# Fitting a nanobody to a bacterial magnesium transporter

A lone tryptophan sits on a helix of our target, a magnesium transporter from Acidobacteriota, shown here as what may be a single domain. Beside it lie short strands and loops that carry both hydrophobic and charged side chains. The binder is a nanobody of 113 residues. Every structure and every effect described here is a prediction, and none rests on a binding measurement.

Target sequence: MPGHEAKEVRELLEFDPATAGGMMNTKFVFVSESATREEVLEWMRKQDQSFDQLDAIVLLDHKAQYSGVVPVVRILLAEPEERLAALKMEPLVSLAPDADGKEVFQLFDKYNLRTLTVVDQDNRPIGAIAVDDVVCHLLKR

Starting nanobody: EVQLVESGGGVVQPGGSLRLSCVASRIDFGNTFMAWYRQTPGNQRDWLATIDILNIPNYADSVKGRFTVSRDNAKNTVYLQMNSLRPEDTALYYCRDMQGGYWGQGTLVTVSS

This is the structural model for those sequences.
Amino acid sequence: MPGHEAKEVRELLEFDPATAGGMMNTKFVFVSESATREEVLEWMRKQDQSFDQLDAIVLLDHKAQYSGVVPVVRILLAEPEERLAALKMEPLVSLAPDADGKEVFQLFDKYNLRTLTVVDQDNRPIGAIAVDDVVCHLLKR
Amino acid sequence: EVQLVESGGGVVQPGGSLRLSCVASRIDFGNTFMAWYRQTPGNQRDWLATIDILNIPNYADSVKGRFTVSRDNAKNTVYLQMNSLRPEDTALYYCRDMQGGYWGQGTLVTVSS
Repeated sequence: MPGHEAKEVRELLEFDPATAGGMMNTKFVFVSESATREEVLEWMRKQDQSFDQLDAIVLLDHKAQYSGVVPVVRILLAEPEERLAALKMEPLVSLAPDADGKEVFQLFDKYNLRTLTVVDQDNRPIGAIAVDDVVCHLLKR
Repeated sequence: EVQLVESGGGVVQPGGSLRLSCVASRIDFGNTFMAWYRQTPGNQRDWLATIDILNIPNYADSVKGRFTVSRDNAKNTVYLQMNSLRPEDTALYYCRDMQGGYWGQGTLVTVSS
């Protein structure tokens, strides 16, 4: 039973642990790129969850396709009516879930990222990798 | 398992109104964009409206000003208020959980005299 159950659990997990899909967190913070800075802050104030570990927010267009990331500090420093689309980082960086761990590490380093978005073939975000998640993954090896 | 169940479709005359509902179960409803699409026979599903987690709506040009999307997170329900209906609005209407990628089975709207 243990070997059969372990295999079934492994098959139910969509992604190899050594890939972007295996490293990502499927519960990540995202908002519409058309939201204003003040709308985002008002929304955050109403949530019962902690944002202590949040470095960046993923942006989506109106079809819920990935359109960028915004560092939380940029949100804090922006004018209240400024749209998040104007605050996103350049260049636009994302990964497929089957990207291997070396590619993940290289992108974090190359673009000095704190958050990396994993997207499907339709450019829809399916998860995010924080730099802290990468460290936790390496330590669990 | 995830379920999205649309309701409120029916037959209505041109110029009339309908309100569609979509009740979701087993999704993290407060943390997903919800959308409405419609489909006519032989065509792909057309996007109509999206409402994000901040309750900010976006609309396709074809329905802007006539349709209103809203959500009630306490009831895990998204709505589409359809006003000034036209014969070309006749279609099967679907809701979608945009983060999970799940679709409902659809509710039929027929606009005819």

Residues are numbered sequentially along each chain, not by an antibody scheme. At the start, the binder's Ile53 and Leu54, in CDR2, lie against that tryptophan, the target's Trp43. Phe33 of CDR1 rests on the neighbouring strands, while the binder's Trp47, Thr50 and Asn58 gather around the target's His62. Each mutant is built on the best design so far, called the baseline, and is compared with it.

## The Trp43 helix and its surroundings

Carrying L54I, the binder is predicted to attach to the target more firmly. Leucine at this CDR2 position touches the target's Val31, Val40 and Trp43, and isoleucine keeps those partners while also reaching Glu39. The two side chains have the same size but branch at different points, so the benefit plausibly comes from a closer fit between strand and helix. Elsewhere, the binder's Asp28 gains a salt bridge with the target's Lys27, and its Asp52 gains a hydrogen bond to the backbone of the target's Ser32. L54I joins the baseline.

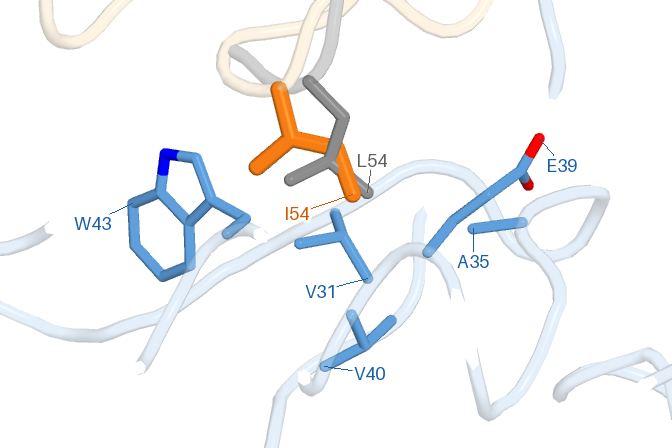
L54I beside the target's Val31, Glu39, Val40 and Trp43, with the old side chain in gray, the new one in orange and target residues in blue. Each close-up shows one of several predicted models, with close polar atoms joined by dashes; the text follows the consensus of the predictions, so the two can differ.

Once N31I is introduced, the modelled interaction weakens. Asn31, in CDR1, only grazes the target's Phe30, whereas isoleucine settles against Trp43, and the whole binder shifts. New contacts appear, including a backbone hydrogen bond from the binder's Ile53 to Trp43. However, its Phe33 leaves the target's Ser32, its Trp47 leaves His62, and its Thr50 loses a hydrogen bond to the His62 backbone. The new hydrophobic contact seems not to repay that disruption, so Asn31 stays.

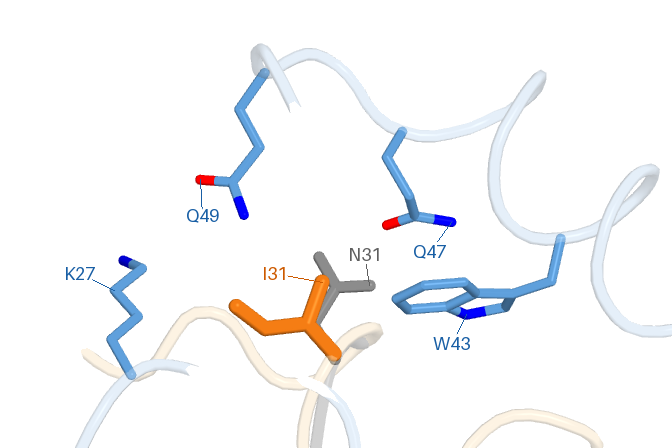
N31I near the target's Trp43, Gln47 and Gln49, with the two binders superposed.

Consider N58Y/R96W, which is predicted to worsen binding greatly. In the baseline, Asn58 of CDR2 hydrogen-bonds to the target's Ser34 and leans on His62, while Arg96 of CDR3 sits near the target's similarly charged Arg124. With bulky aromatic rings at both positions, no reliable binding pose emerges. Crowding or the loss of the asparagine's hydrogen bond could be responsible, but the two mutations cannot be separated. Neither is kept.

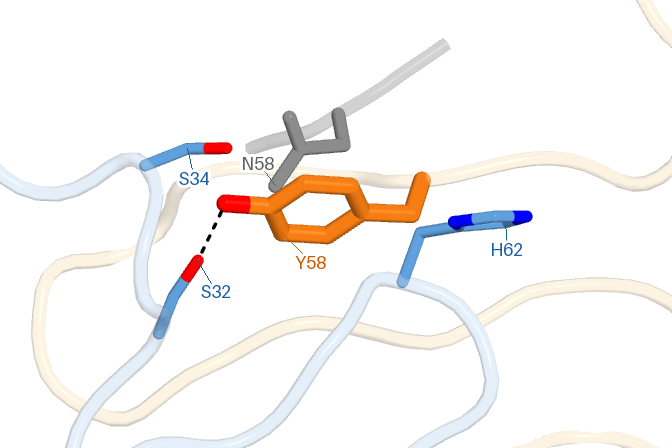
N58Y with the target's Ser32, Ser34 and His62.

Relative to the baseline, I54V makes the nanobody a far poorer binder in the prediction. Valine is just one carbon smaller than isoleucine, yet it retains only the target's Trp43 and gives up Val31, Glu39 and Val40. Both residues branch next to the backbone, so branching alone is not enough. Position 54 apparently also needs the reach that leucine and isoleucine share, and Ile54 remains.

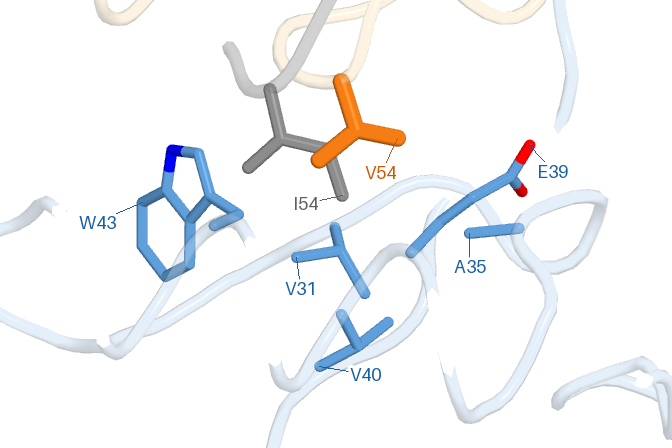
I54V among the target's Val31, Ala35, Glu39, Val40 and Trp43.

## The Phe30 strand and the Asp120 loop

With F33L, the binder is expected to hold the target less firmly. The ring of Phe33 spans the target's Phe30, Val31, Ser32, Leu60 and Ala64, but leucine touches only Leu60. The pose shifts, taking the binder's Trp47 and Thr50 away from the target's His62 and toward Ala64, with Trp47 also meeting Arg124. Leucine is hydrophobic too, so what it lacks is probably the broad, flat face of the ring. The baseline keeps phenylalanine.

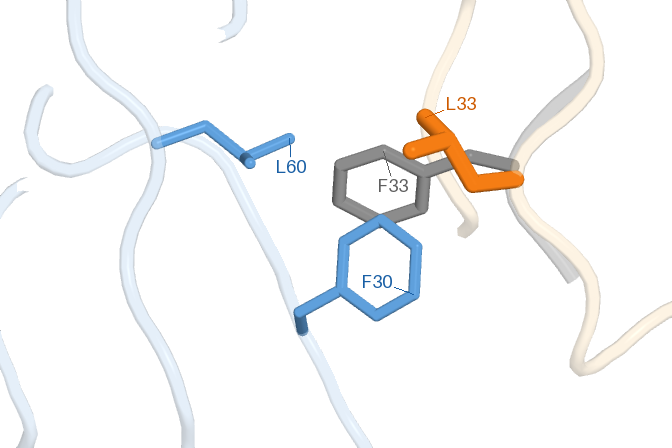
F33L beside the target's Phe30 and Leu60, with the two binders superposed.

Once I53T/G101K is introduced, the computed interaction strengthens. Ile53 lies against the target's Phe30 and Trp43. Threonine gives up Trp43 but stays on Phe30 and adds a hydrogen bond to its backbone. In CDR3, Gly101 has no lasting contact, whereas lysine forms salt bridges with the target's Asp120 and Asp122 and rests along Arg124. Both changes make chemical sense, one pairing with an available backbone group and the other with an acidic loop. We cannot divide the credit between them, and both enter the baseline.

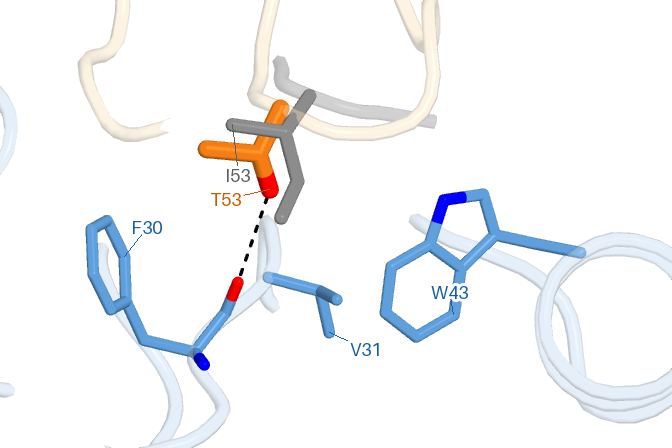
I53T with the target's Phe30, Val31 and Trp43.

Consider F33K, which is modelled as much worse for binding. The ring that covers the target's Phe30, Val31, Ser32, Leu60 and Ala64 becomes a flexible, charged chain, and the binder no longer finds a dependable pose. Burying a charge on this largely nonpolar surface is likely to be costly, on top of losing the ring. The mutant is set aside.

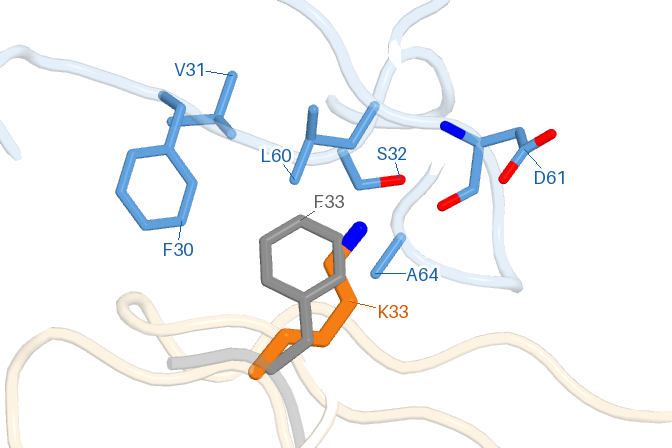
F33K superposed on the baseline pose, near the target's Phe30, Ser32, Leu60 and Ala64.

Against the same baseline, F33Q yields a far poorer predicted binder. Glutamine still reaches the target's Leu60 and Ala64 but loses the strand from Phe30 to Ser32. It is neutral, so charge cannot be the whole difficulty at position 33. Leucine, lysine and glutamine together suggest that this surface favors an aromatic ring, and that polar replacements cost more than a smaller hydrophobic one. Phe33 is retained.

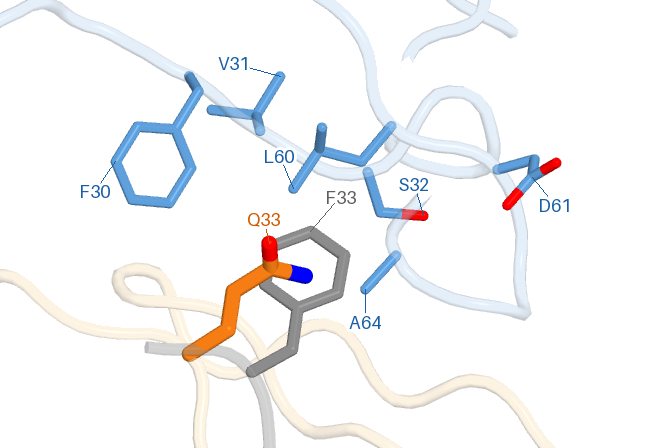
F33Q with the target's Phe30, Val31, Ser32, Leu60 and Ala64.

## The His62 loop and the rim of the site

Carrying T50L, the binder is predicted to attach less firmly. Thr50, in CDR2, nestles against the target's His62 and hydrogen-bonds to its backbone. Leucine has no hydroxyl to make that bond and, despite its greater size, hardly meets the histidine. A compact polar side chain seems the better match for this loop, and threonine stays.

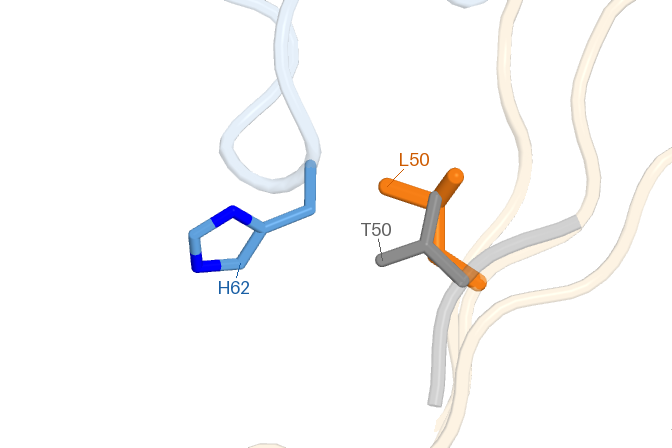
T50L next to the target's His62.

When D28Y/T50L is introduced, the modelled interaction weakens sharply. The pair removes both the salt bridge from Asp28 of CDR1 to the target's Lys27 and the hydrogen bond from Thr50 to His62, and no trustworthy pose results. T50L alone does less harm on this baseline, so D28Y appears to add to the damage, whether through lost charge or added bulk. Both are discarded.

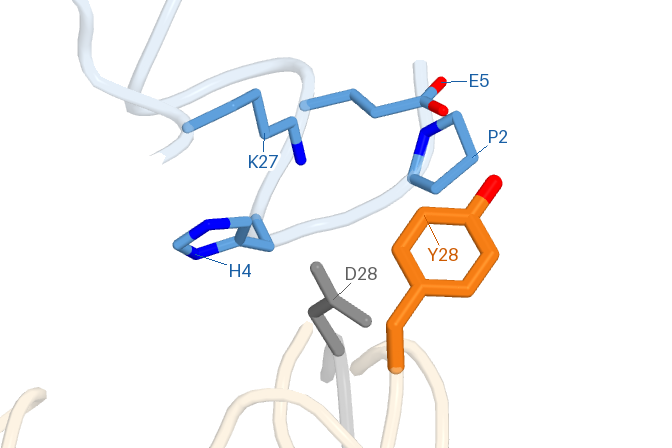
D28Y superposed on the baseline pose, near the target's Pro2, His4, Glu5 and Lys27.

Consider D28A/Q99E, which is also expected to worsen binding greatly. Alanine cannot pair with the target's Lys27 as Asp28 does. Glutamate keeps roughly the shape of Gln99, in CDR3, but brings a negative charge to a position that lies against the target's Phe30. The complex has no well-defined pose, and either mutation or both could be the cause. The baseline is unchanged.

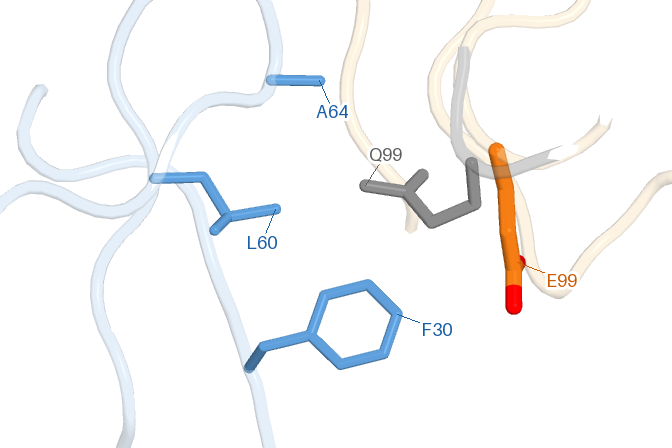
Q99E near the target's Phe30, Leu60 and Ala64.

Relative to the baseline, D52S makes the nanobody a much poorer binder by prediction. Asp52, in CDR2, touches the target's Ser32 and hydrogen-bonds to its backbone, while the shorter serine scarcely reaches it. The binder's Asn58 also loses a hydrogen bond to Ser32, and a new contact there from its Ile56 does not compensate. Aspartate probably has the length and hydrogen-bonding geometry to organize this small network, so it is kept.

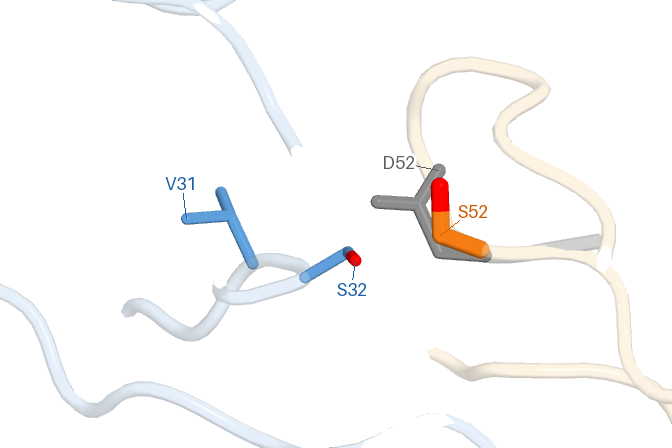
D52S beside the target's Val31 and Ser32.

With T50Q, the binder is computed to attach less firmly. Like threonine, glutamine touches the target's His62 and hydrogen-bonds to its backbone, so the contacts do not explain the decline. A longer, more flexible side chain may pay more to adopt the required shape. Since leucine also falls short, small size may matter here as well as polarity. Thr50 remains.

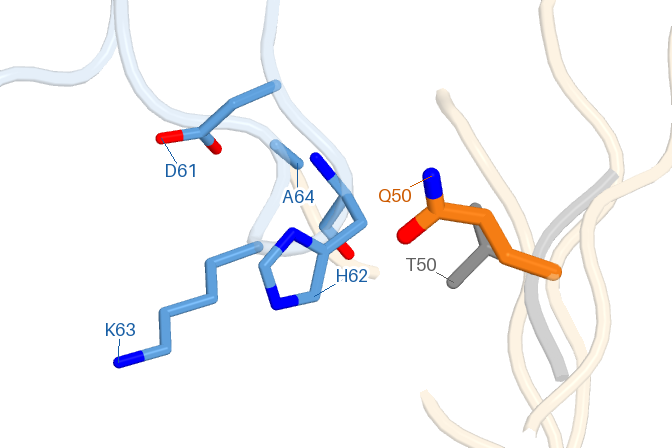
T50Q along the target's Asp61, His62, Lys63 and Ala64.

## Where CDR2 and CDR3 meet the target

Once T53P/K101G is introduced, the predicted interaction becomes far weaker. Proline loses the hydrogen bond from Thr53 to the backbone of the target's Phe30 and only brushes that residue. Glycine forfeits the salt bridges from Lys101 to the target's Asp120 and Asp122, along with the contact to Arg124. The binder's Ile56 picks up the target's Ser32, to little avail. Because proline may also strain CDR2, this mutant does not isolate the value of the lysine. Neither mutation is carried forward.

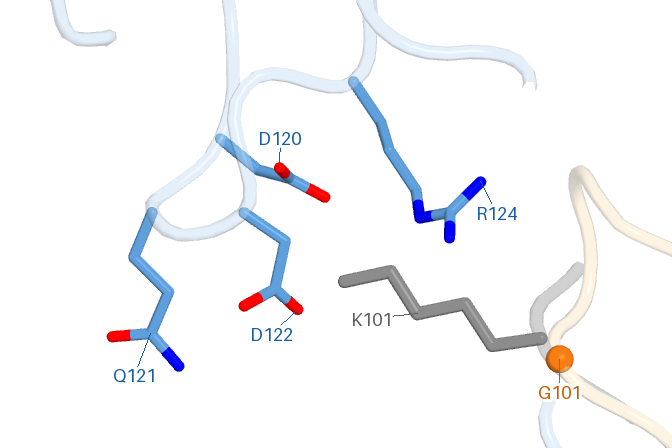
K101G opposite the target's Asp120, Gln121, Asp122 and Arg124.

Consider T53F, which is modelled to worsen binding severely. Phenylalanine touches the target's Phe30 and Trp43, as the original isoleucine does, but cannot make threonine's side-chain hydrogen bond. Other contacts also give way: the binder's Ile54 leaves the target's Val40, Asn58 loses its bond to Ser32, and Lys101 loses its salt bridge to Asp120. A ring looks attractive between two aromatic residues, yet its bulk seems to disturb the fit across the interface. Thr53 stays.

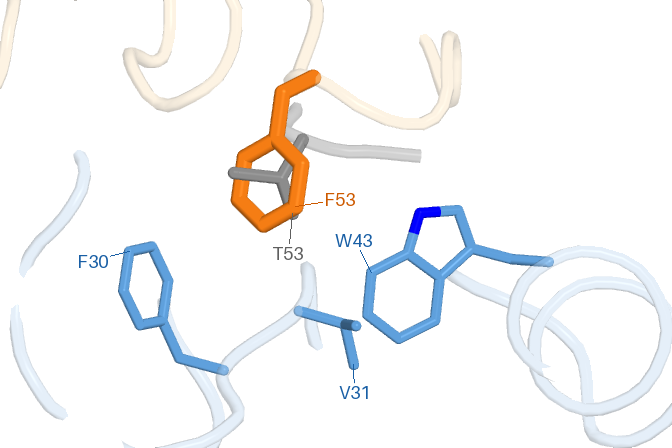
T53F with the target's Phe30, Val31 and Trp43.

Compared with the baseline, I54K gives a far poorer predicted binder. Isoleucine sits among the target's Val31, Val40 and Trp43, and with lysine in its place no convincing pose is found. The target's nearby Glu39 might seem a partner for the charge, but the pocket is mostly hydrophobic. Length without a nonpolar tip apparently does not serve, and Ile54 is retained.

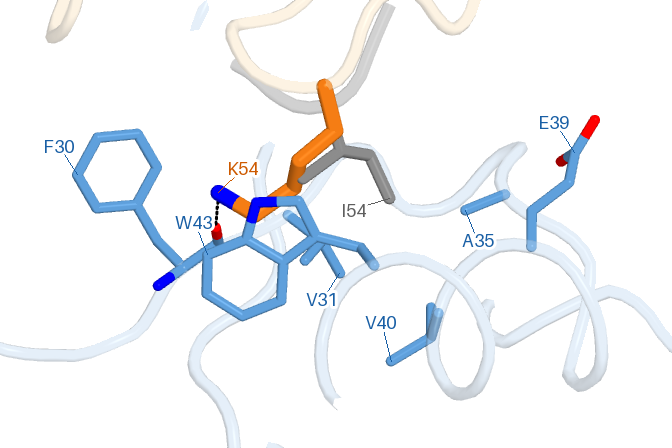
I54K near the target's Val31, Glu39, Val40 and Trp43.

Carrying R96Y, the binder is expected to attach more firmly. Arg96 places a positive charge close to the target's Arg124, whereas tyrosine is neutral and only skims it. The binder's Ile56 gains contact with the target's Ser32, and its Lys101 no longer rests on Arg124. Since tyrosine makes so little contact, relief of repulsion is the likeliest explanation. Tryptophan also removes the charge, but it appears only alongside N58Y, so its own effect is unknown. R96Y joins the baseline.

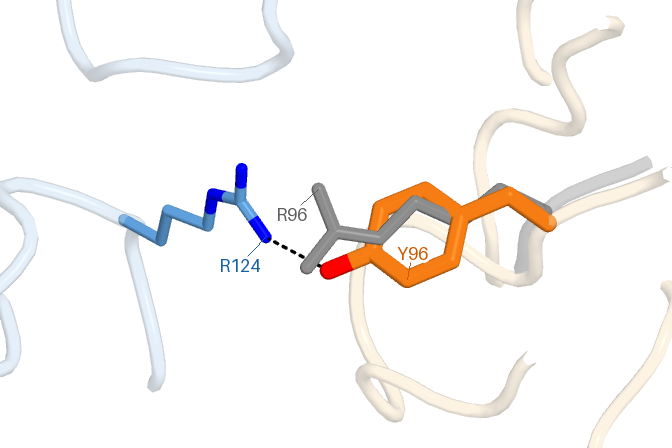
R96Y beside the target's Arg124.

Once D28N is introduced, the computed interaction weakens. In this baseline Asp28 no longer holds a steady contact with the target, and asparagine makes none either. Elsewhere, the binder's Asn31 gains contact with the target's Phe30, while its Asn58 loses the hydrogen bond to Ser32. Nothing at position 28 directly explains the result, although an effect on loop shape or longer-range attraction is possible. Asp28 is kept.

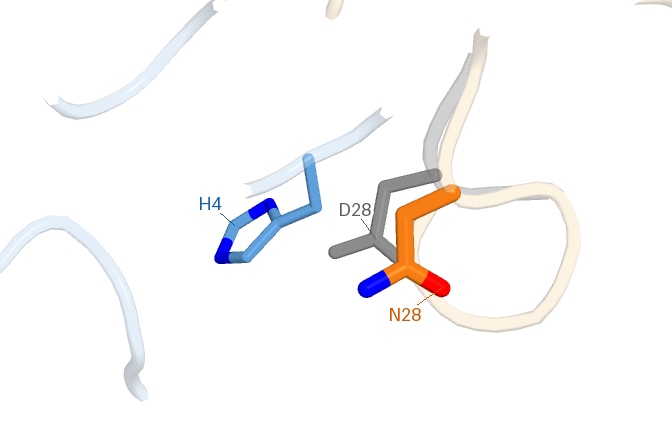
D28N near the target's His4, with the two binders superposed.

## The interface as a whole

The best design carries I53T/L54I/R96Y/G101K. It is predicted to bind far better than the starting nanobody, and its interface is modelled with confidence.

Final nanobody: EVQLVESGGGVVQPGGSLRLSCVASRIDFGNTFMAWYRQTPGNQRDWLATIDTINIPNYADSVKGRFTVSRDNAKNTVYLQMNSLRPEDTALYYCYDMQGKYWGQGTLVTVSS

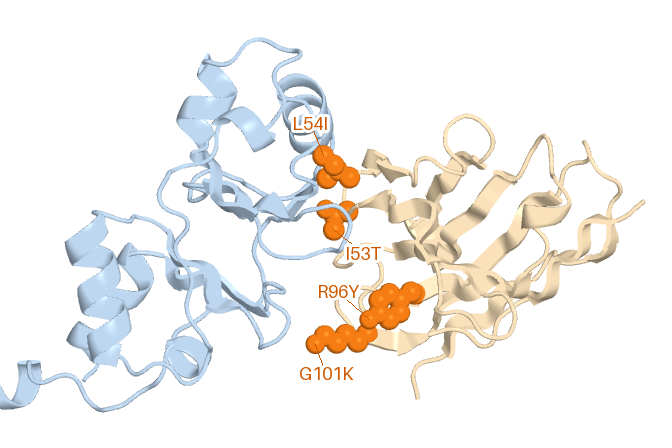
The final complex, with the target in pale blue, the binder in pale orange and the side chains changed by I53T/L54I/R96Y/G101K as orange spheres.

The predictions favor two hydrophobic anchors on the binder. Position 33 wants a broad aromatic ring over the target's Phe30 strand, Leu60 and Ala64. Position 54 wants a nonpolar side chain long enough to reach Val31, Val40 and Trp43, with isoleucine the best of those tried.

Around these anchors, the models favor compact polar residues that bond to the target's backbone: Thr50 to His62, Asp52 to Ser32 and Thr53 to Phe30. The binder's Asn58 adds hydrogen bonds to the target's Ser32 and Ser34. In CDR3, the favored arrangement is a neutral tyrosine at 96 near the target's Arg124 and a lysine at 101 facing Asp120 and Asp122, although the lysine's separate contribution is unresolved. Aspartate remains preferred at 28, for reasons that are less clear.

The predictions argue against shrinking or charging either anchor, enlarging positions 50 and 53, shortening position 52, and placing a positive charge at 96. They also disfavor extra hydrophobic contact that comes at the price of pulling the binder away from the target's His62.